What Makes a Better Binder for an Anaerostipes HAD-Domain Protein

The target is a HAD domain-containing protein from Anaerostipes, and the sequence shown may be one domain of it.

Target sequence: MREKTDQFHEKVVFLDVDGVLNSDEFLKRHTQEIISIDYVKILKEIVDRTNAALVLSSSWKCGWSKEEVDPFCVPLVEALSNEGLEIMDKVPEFIGKEKEISQWLFGHPYVKGILILDDASLKLEDYHLESYFLQTQYYGPAGGLRKEDIKKSNSNIRQRIFFRDNSLIRNFKGAWS

Starting binder, a minibinder of 64 residues: MTIEEKLDKLLSLIKEGKKENKEEMFNLFLQLYRASVEKSDDPDFDKEAFRKKLKELMVEMKFV

The predicted pose of the binder on its target:
Amino acid sequence: MREKTDQFHEKVVFLDVDGVLNSDEFLKRHTQEIISIDYVKILKEIVDRTNAALVLSSSWKCGWSKEEVDPFCVPLVEALSNEGLEIMDKVPEFIGKEKEISQWLFGHPYVKGILILDDASLKLEDYHLESYFLQTQYYGPAGGLRKEDIKKSNSNIRQRIFFRDNSLIRNFKGAWS
Amino acid sequence: MTIEEKLDKLLSLIKEGKKENKEEMFNLFLQLYRASVEKSDDPDFDKEAFRKKLKELMVEMKFV
């Protein structure tokens, strides 16, 4: 129902699936699986170190809600749950991924730590989110989450630490996020 | 079945819009997803267009 504290909602990971929790090379080698247990364990370590909540930013989000999970999304939810992870929320649909993330953040003004995990070439500079981006790859031998990403994620997510009373600065800078 | 035959069948089931077909629809979707991985090294296969198509199908299946 509620998070442990309002401070636990201060940090979020925007989670893509394809290219983050799987990869072309993983899928070629593991014909019976669609989600990599090894990549999920890397995500678990990122979450443990940051105490971030997971916000689904993938197209997979159309098959997920707190009330209902489409059969295609069951392997995702099960793989996360087996590591003690759960999806807290999802970004809006159909307006482009950069804008979906930005719009979600506008609705959650107390979030101060952000990490974006995605393989896509996102144009985050237009939304002032580029410093939170940890880009993965879908194709090639370095696809999916890597152990090297754990250290990078901890550094990136801690870059945005401020309190709610910075709302004055936000108003003078124009659009929220 | 070929990728095209699977895609045609899936689109047909989506068009029918019957909830009892959802399991078959998702199985066909998974087969198409796997097939796109199998063909990702084929230079004549437009893998980015197909991945985009799969994302669109995911949405359409939700509304069945």
């Amino acid at each position: 129902m509620r998070e442990k504290t309002d401070q636990f909602h201060e940090k979020v990971v925007f989670l893509d699936v394809d290219g983050v929790l799987n990869s072309d090379e993983f899928l070629k080698r593991h014909t019976q699986e669609i989600i990599s247990i090894d990549y999920v364990k890397i995500l678990k370590e990122i979450v443990d170190r940051t105490n971030a909540a997971l916000v689904l930013s993938s197209s997979w989000k159309c098959g997920w809600s707190k009330e209902e999970v489409d059969p295609f999304c069951v392997p995702l939810v099960e793989a996360l749950s087996n590591e003690g992870l759960e999806i807290m929320d999802k970004v809006p649909e159909f307006i482009g991924k950069e804008k979906e993330i930005s719009q979600w953040l506008f609705g959650h003004p107390y979030v101060k730590g952000i990490l974006i995990l995605d393989d896509a070439s996102l144009k985050l500079e237009d939304y002032h989110l580029e410093s939170y981006f940890l880009q993965t790859q879908y194709y090639g031998p370095a696809g999916g989450l890597r152990k090297e990403d754990i250290k990078k994620s901890n550094s990136n997510i801690r870059q945005r630490i401020f309190f709610r009373d910075n709302s004055l600065i936000r108003n003078f800078k124009g659009a929220w996020s | 079945m070929t990728i095209e035959e699977k895609l045609d069948k899936l689109l047909s089931l989506i068009k029918e819009g019957k909830k009892e077909n959802k399991e078959e629809m998702f199985n066909l979707f998974l087969q198409l997803y796997r097939a796109s991985v199998e063909k990702s090294d084929d230079p004549d296969f437009d893998k980015e267009a197909f991945r985009k198509k799969l994302k669109e199908l995911m949405v359409e299946m939700k509304f069945v």

Computation alone decides here whether a mutation is said to strengthen, weaken or preserve binding; the structures are computed too, and nothing has been measured.

Is Phe26→Leu likely to make the binder stickier toward the target? Result: no, it is predicted to be far less sticky, and the working design stays as it was. Position 26 lies on the binder's second helix, where Phe26 rests against the target's Asp70, Pro71 and Phe72. Leucine is also greasy, but it is smaller and has no aromatic ring. The model of the variant is too uncertain to show what Leu26 touches, so the contacts leave the size of the drop unexplained.

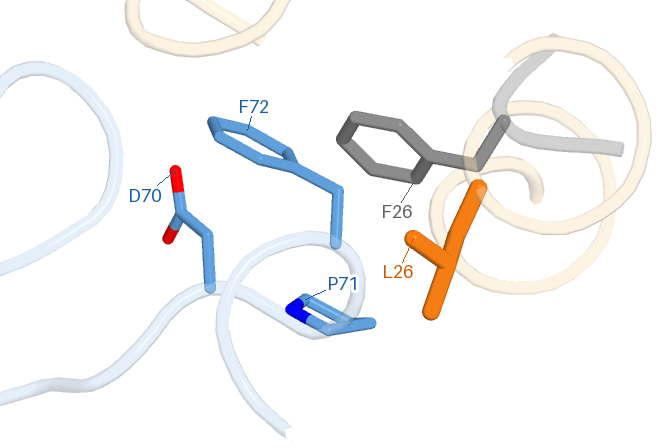
Phe26→Leu beside the target's Asp70, Pro71 and Phe72, with the old side chain in gray, the new one in orange and the target's residues in blue. Throughout, dashed lines are the polar contacts of just the one model drawn; the discussion ignores those that don't recur across predictions.

How would binding to the target shift if the binder took on Val37→Ala + Lys47→Arg? Result: it would likely weaken, and the working design is unchanged. Val37, on helix 2, lies against the target's Leu27 and Lys28; Lys47, on helix 3, lies against Tyr139. Alanine is smaller than valine, so it probably covers less of Leu27, while arginine keeps the positive charge of lysine. The new contacts can't be read with confidence, and because the two mutations came together, neither can be blamed alone.

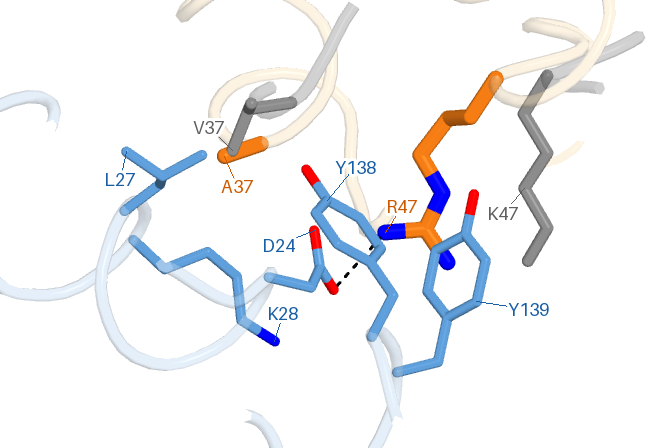
Val37→Ala and Lys47→Arg, with the target's Leu27, Lys28 and Tyr139 among the residues drawn.

Where does the Ser40→Ile variant land relative to the working design? Result: far below it, by prediction, so it is not carried forward. Ser40 sits near the end of helix 2 and hydrogen-bonds to the target's Asp24 and Lys28. Isoleucine's side chain is purely hydrocarbon and cannot make such bonds, which probably matters beside two charged residues. Its own pose is not well defined in the model, so the loss is inferred rather than seen.

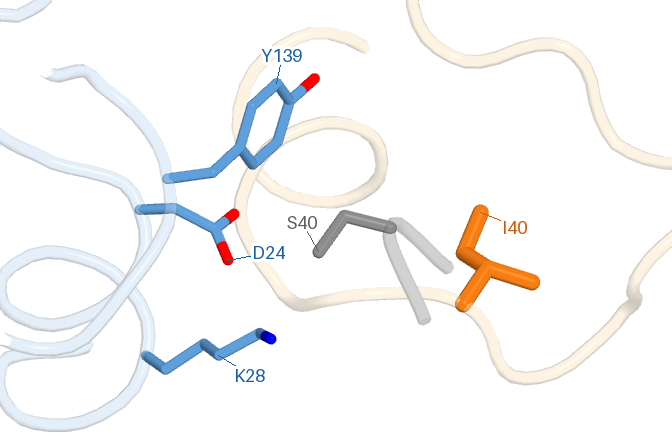
Ser40→Ile laid onto the earlier design's pose, near the target's Asp24, Lys28 and Tyr139.

A quick question: does Leu11→Glu + Arg34→Lys make the binder bind the target better? Result: no, it is predicted to bind worse, and the working design stands. Leu11, on helix 1, has no steady contact with the target. Arg34, on helix 2, is busier: its side chain hydrogen-bonds to the backbone of the target's Leu27 and Glu33, and it also lies against Thr31. Lysine keeps the charge but offers fewer hydrogen-bonding groups, a possible reason for the drop. The variant's contacts are unclear, though, and this pair doesn't separate the two mutations.

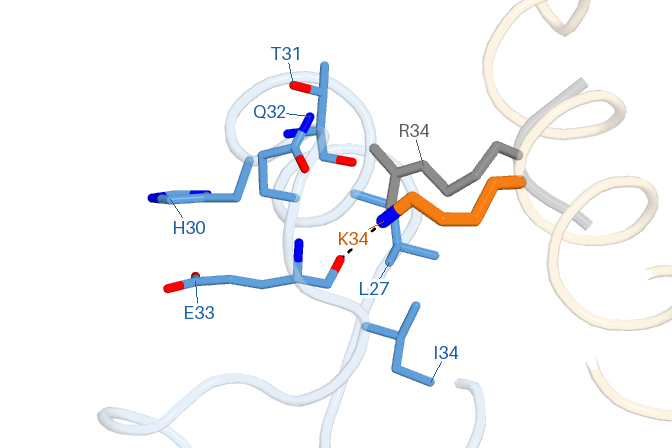
Arg34→Lys near the target's Leu27, Thr31 and Glu33.

Is Phe26→Gly likely to make the binder stickier toward the target? Result: yes, far stickier by prediction, so it is carried forward and the working design now has Gly26. Glycine has no side chain to speak of, and position 26 keeps only a faint touch on the target's Pro71 and Phe72. Meanwhile the binder's Leu30, on the same helix, which touched Ile34 in the starting design, now rests on Phe72 and Pro75. One reading is that removing the bulk at 26 lets Leu30 use this greasy patch; that is an inference from the contacts.

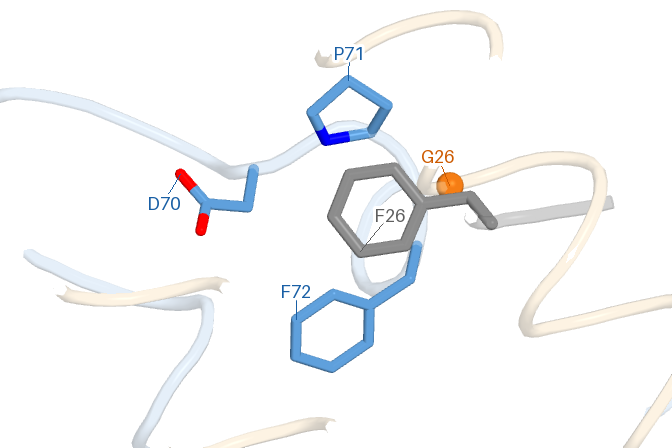
Phe26→Gly beside the target's Asp70, Pro71 and Phe72.

How would binding to the target shift if the binder took on Leu30→Phe + Arg34→Gln? Result: it would probably weaken a great deal, and the Gly26 design remains the working one. Leu30 lies against the target's Phe72 and Pro75. Arg34 now hydrogen-bonds to the backbone of Leu27, His30, Thr31 and Glu33 and also lies against Thr31. Glutamine is shorter and uncharged, so it probably cannot replace all of that; phenylalanine is bulkier than leucine. No reliable contacts can be read for either newcomer, and their shares of the loss can't be divided.

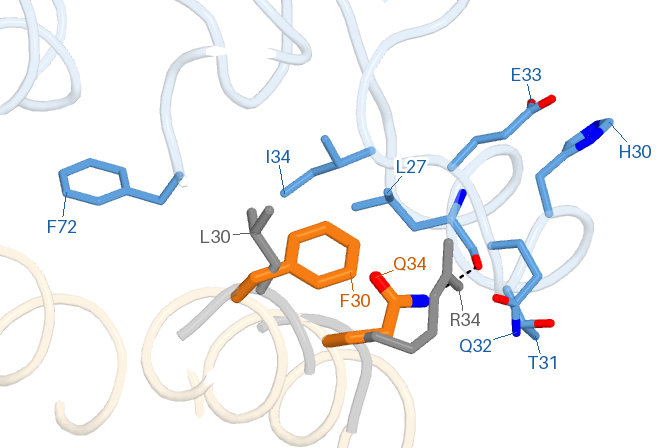
Leu30→Phe and Arg34→Gln, with the target's Leu27, Thr31, Glu33 and Phe72 among the residues drawn.

Where does the Arg34→Lys variant land relative to the working design? Result: below it, by prediction, and the mutation is dropped. This time the swap is made alone. Lys34 keeps hydrogen bonds to the backbone of the target's His30 and Glu33, and it rests on Thr31 and Ile34. What goes missing is the bonding to the backbone of Leu27 and Thr31. The charge is the same, so the likely cost is arginine's greater capacity for hydrogen bonds.

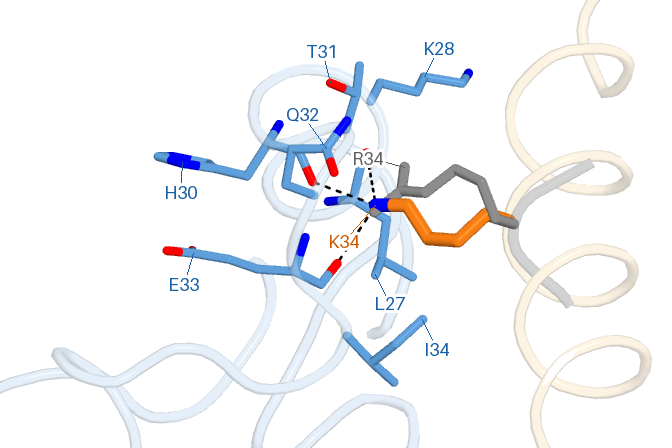
Arg34→Lys beside the target's Leu27, His30, Thr31, Glu33 and Ile34.

Another quick question: does Phe29→Met + Leu30→Ile make the binder bind the target better? Result: no, it is predicted to bind far worse, and the working design doesn't change. Both positions are on helix 2. Met29 still lies against the target's Phe72, as Phe29 did, and Ile30 keeps Phe72 and Pro75 while adding Ile34. Elsewhere, the binder's Lys22 gains a salt bridge with Glu68 and Met58 gains a contact with Cys62, while Arg34 loses its bond to the backbone of His30. That single loss hardly accounts for so large a fall, so the contacts don't explain this round.

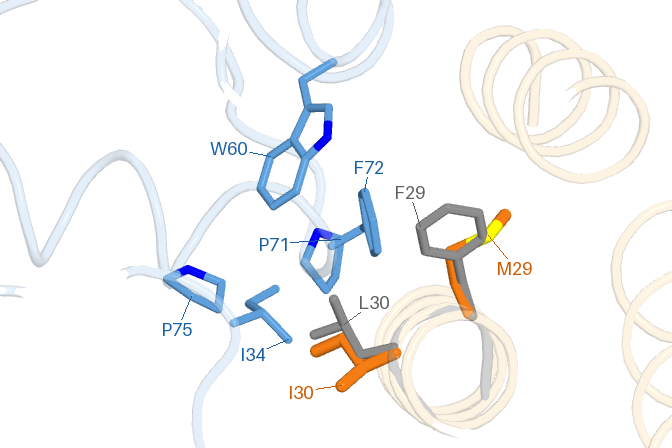
Phe29→Met and Leu30→Ile near the target's Ile34, Phe72 and Pro75.

Is Glu23→Leu likely to make the binder stickier toward the target? Result: no, stickiness is predicted to be about the same, and the working design is kept. Glu23, on helix 2, only grazes the target's Pro71. Leu23 lies against that proline more fully, greasy against greasy, yet the extra contact brings no predicted gain. Perhaps this spot is too marginal for it to count.

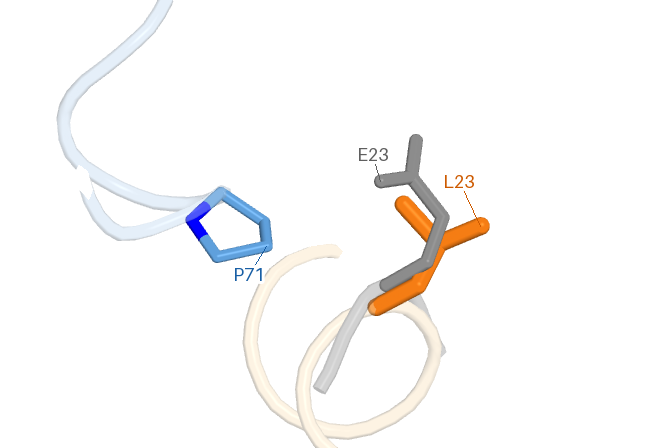
Glu23→Leu beside the target's Pro71.

How would binding to the target shift if the binder took on Lys47→His? Result: it would probably not shift, and lysine stays in the working design. Lys47, on helix 3, has only a light touch on the target's Tyr139. His47 lies against Tyr138 and hydrogen-bonds to Tyr139, and the binder's Arg34 picks up a contact with Leu27. On paper that is a richer set of contacts, but the prediction gives it no credit, and the contacts don't say why.

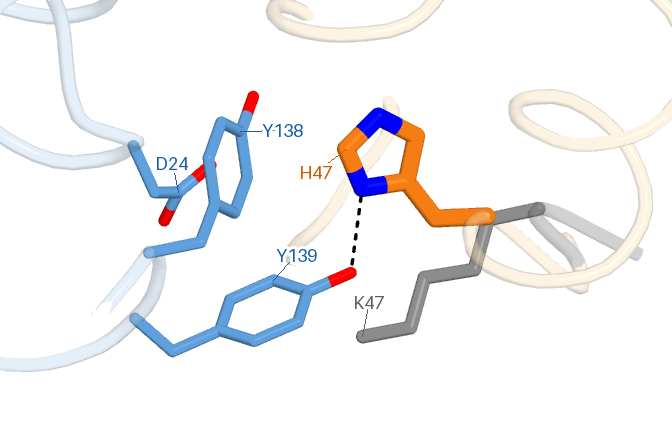
Lys47→His near the target's Asp24, Tyr138 and Tyr139.

Where does the Asn21→Glu + Ser40→Ile variant land relative to the working design? Result: far below it, by prediction, so neither mutation is kept. Position 21, at the start of helix 2, has no steady contact with the target either before or after. At position 40, the serine's hydrogen bond to the target's Lys28 is gone, and Ile40 lies against Tyr139 instead. Trading a polar partner for a greasy one probably hurts here, in line with the earlier round that tested Ser40→Ile alone, though this pair cannot clear Asn21→Glu.

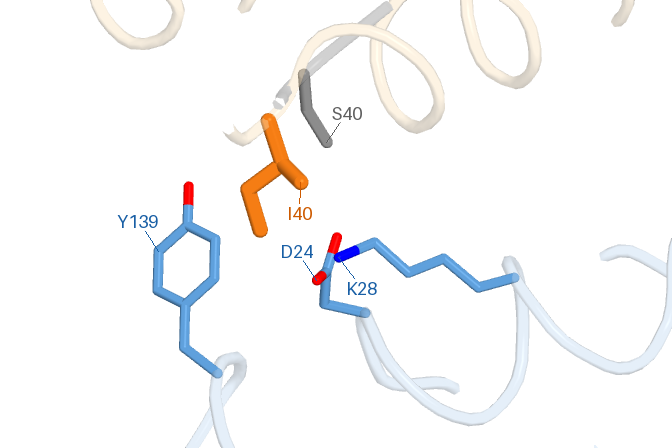
Ser40→Ile beside the target's Asp24, Lys28 and Tyr139.

Quickly, then: does Ser36→Ala make the binder bind the target better? Result: no, binding is predicted to stay about the same, and the working design keeps its serine. Ser36 is on helix 2 but has no steady contact with the target, and neither does Ala36. Removing one small polar group where nothing on the target answers it would be expected to matter little.

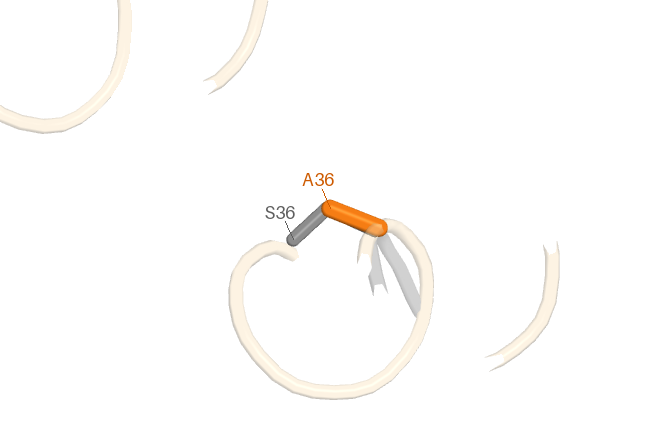
Ser36→Ala, with no target residue close enough to be drawn.

Is Lys22→Met + Lys55→Met likely to make the binder stickier toward the target? Result: no, far less sticky by prediction, and both lysines stay. Lys22, on helix 2, forms a salt bridge with the target's Asp70 and lies against Pro71. Met22 keeps the proline but has no charge to offer the aspartate. On helix 3, Lys55 just grazes Ser59, and Met55 lies against it more closely. The lost salt bridge is the likelier culprit, but the two mutations were not tested apart.

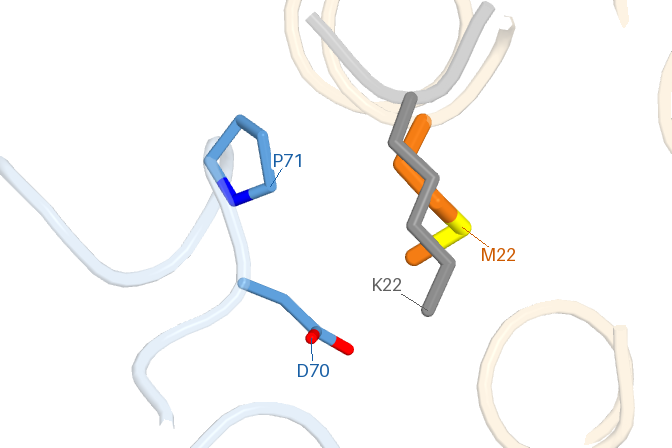
Lys22→Met beside the target's Asp70 and Pro71.

How would binding to the target shift if the binder took on Lys22→Leu + Arg34→Gln? Result: it would likely weaken by a wide margin, and the working design is unchanged. Leucine, like methionine, cannot pair with the target's Asp70, and glutamine lacks the charge and reach of Arg34, which bonds to the backbone of four target residues. Both swaps remove a positive charge, probably to the binder's cost. Neither new side chain has a dependable position in the model, so their effects remain entangled.

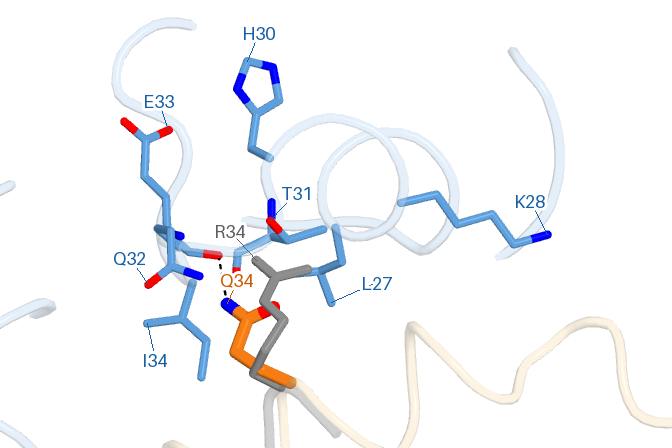
Arg34→Gln near the target's Leu27, His30, Thr31 and Glu33.

Where does the Tyr33→Arg + Val59→Leu variant land relative to the working design? Result: far below it, by prediction, and it goes no further. Tyr33, on helix 2, hydrogen-bonds to the target's Asp18 and Asn22 and lies against Asp18, Leu27, Ile34 and Trp60. Val59, on helix 3, lies against Phe94. Arginine could in principle suit Asp18, but it has no aromatic ring to set against the greasy neighbors, which may be the larger loss. The variant's contacts are not clear enough to check this, and the leucine may share the blame.

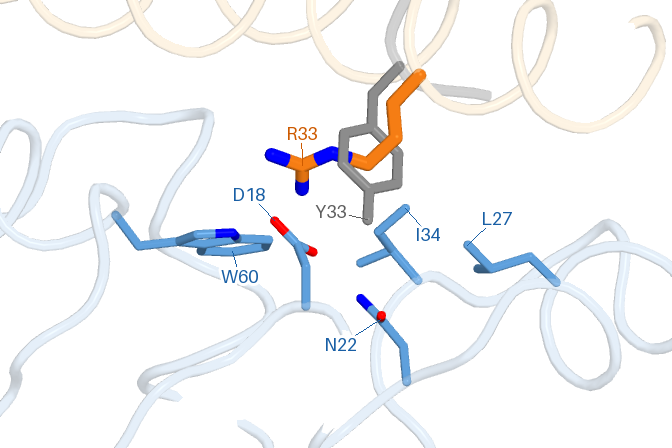
Tyr33→Arg near the target's Asp18, Asn22, Leu27, Ile34 and Trp60.

One more quick question: does Arg34→Glu + Arg51→Ile make the binder bind the target better? Result: no, it is predicted to bind far worse, and both arginines stay. Glu34 reverses the charge at a position near the target's own Glu33, where repulsion is a fair guess. Arg51, on helix 3, hydrogen-bonds to Tyr139, which isoleucine's side chain cannot do. The new contacts are uncertain, and the round does not show which change costs more.

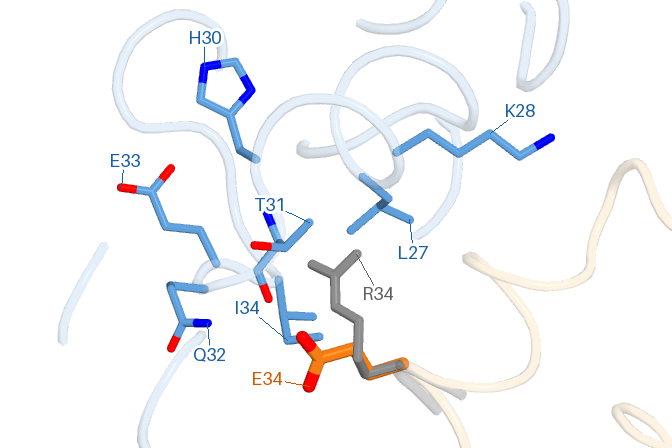
Arg34→Glu laid onto the earlier design's pose, near the target's Leu27, His30, Thr31 and Glu33.

Is Ile3→Phe + Glu4→Gln likely to make the binder stickier toward the target? Result: yes, likely stickier, so both mutations are carried forward into the working design. Both positions are on helix 1, and neither has a steady contact with the target before or after. The one contact gained is between the binder's Arg34 and the target's Leu27. The same contact appeared with Lys47→His, without a predicted benefit, so it is a weak explanation. The reason stays open, as does the share owed to each mutation.

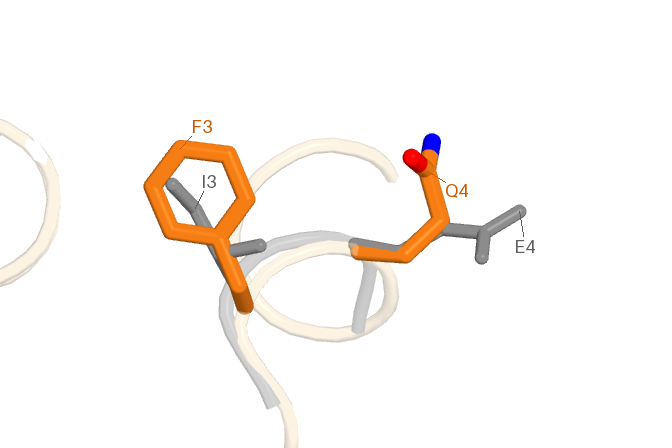
Ile3→Phe and Glu4→Gln, with no target residue close enough to be drawn.

The overall best is therefore the starting binder with Phe26→Gly + Ile3→Phe + Glu4→Gln, predicted to bind far better than the start.

Final binder: MTFQEKLDKLLSLIKEGKKENKEEMGNLFLQLYRASVEKSDDPDFDKEAFRKKLKELMVEMKFV

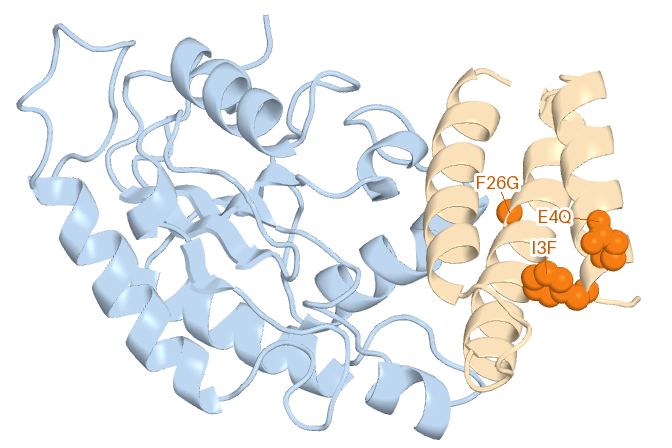
The whole final complex, with the target in pale blue, the binder in pale orange and the side chains that differ from the start as orange spheres.

What does this target want from a binder? The predictions favor a second helix that carries most of the interface. At position 34 they favor arginine, which bonds to the backbone of the target's Leu27, His30, Thr31 and Glu33: lysine alone is predicted to be worse, and glutamine and glutamate appear only in pairs that fare far worse. At position 40 they favor a small polar side chain such as serine, near the target's Lys28, and warn against isoleucine.

At position 26 they favor glycine over phenylalanine, and phenylalanine over leucine, perhaps because an empty spot there frees Leu30 to cover the target's Phe72 and Pro75. Leucine at 30, a positive charge at 22 facing Asp70, and tyrosine at 33 beside Asp18 and Asn22 all look worth keeping, though each was changed only alongside another mutation. The same caution applies to Val37, Arg51 and Val59.

Positions 23, 36 and 47 look more forgiving, at least to the single swaps tried there. The things to avoid are losing charge or hydrogen bonds where the target is polar, and assuming that more contacts mean tighter binding. The helix 1 changes add a last caution: a predicted gain can come from residues that never touch the target, for reasons the contacts do not reveal.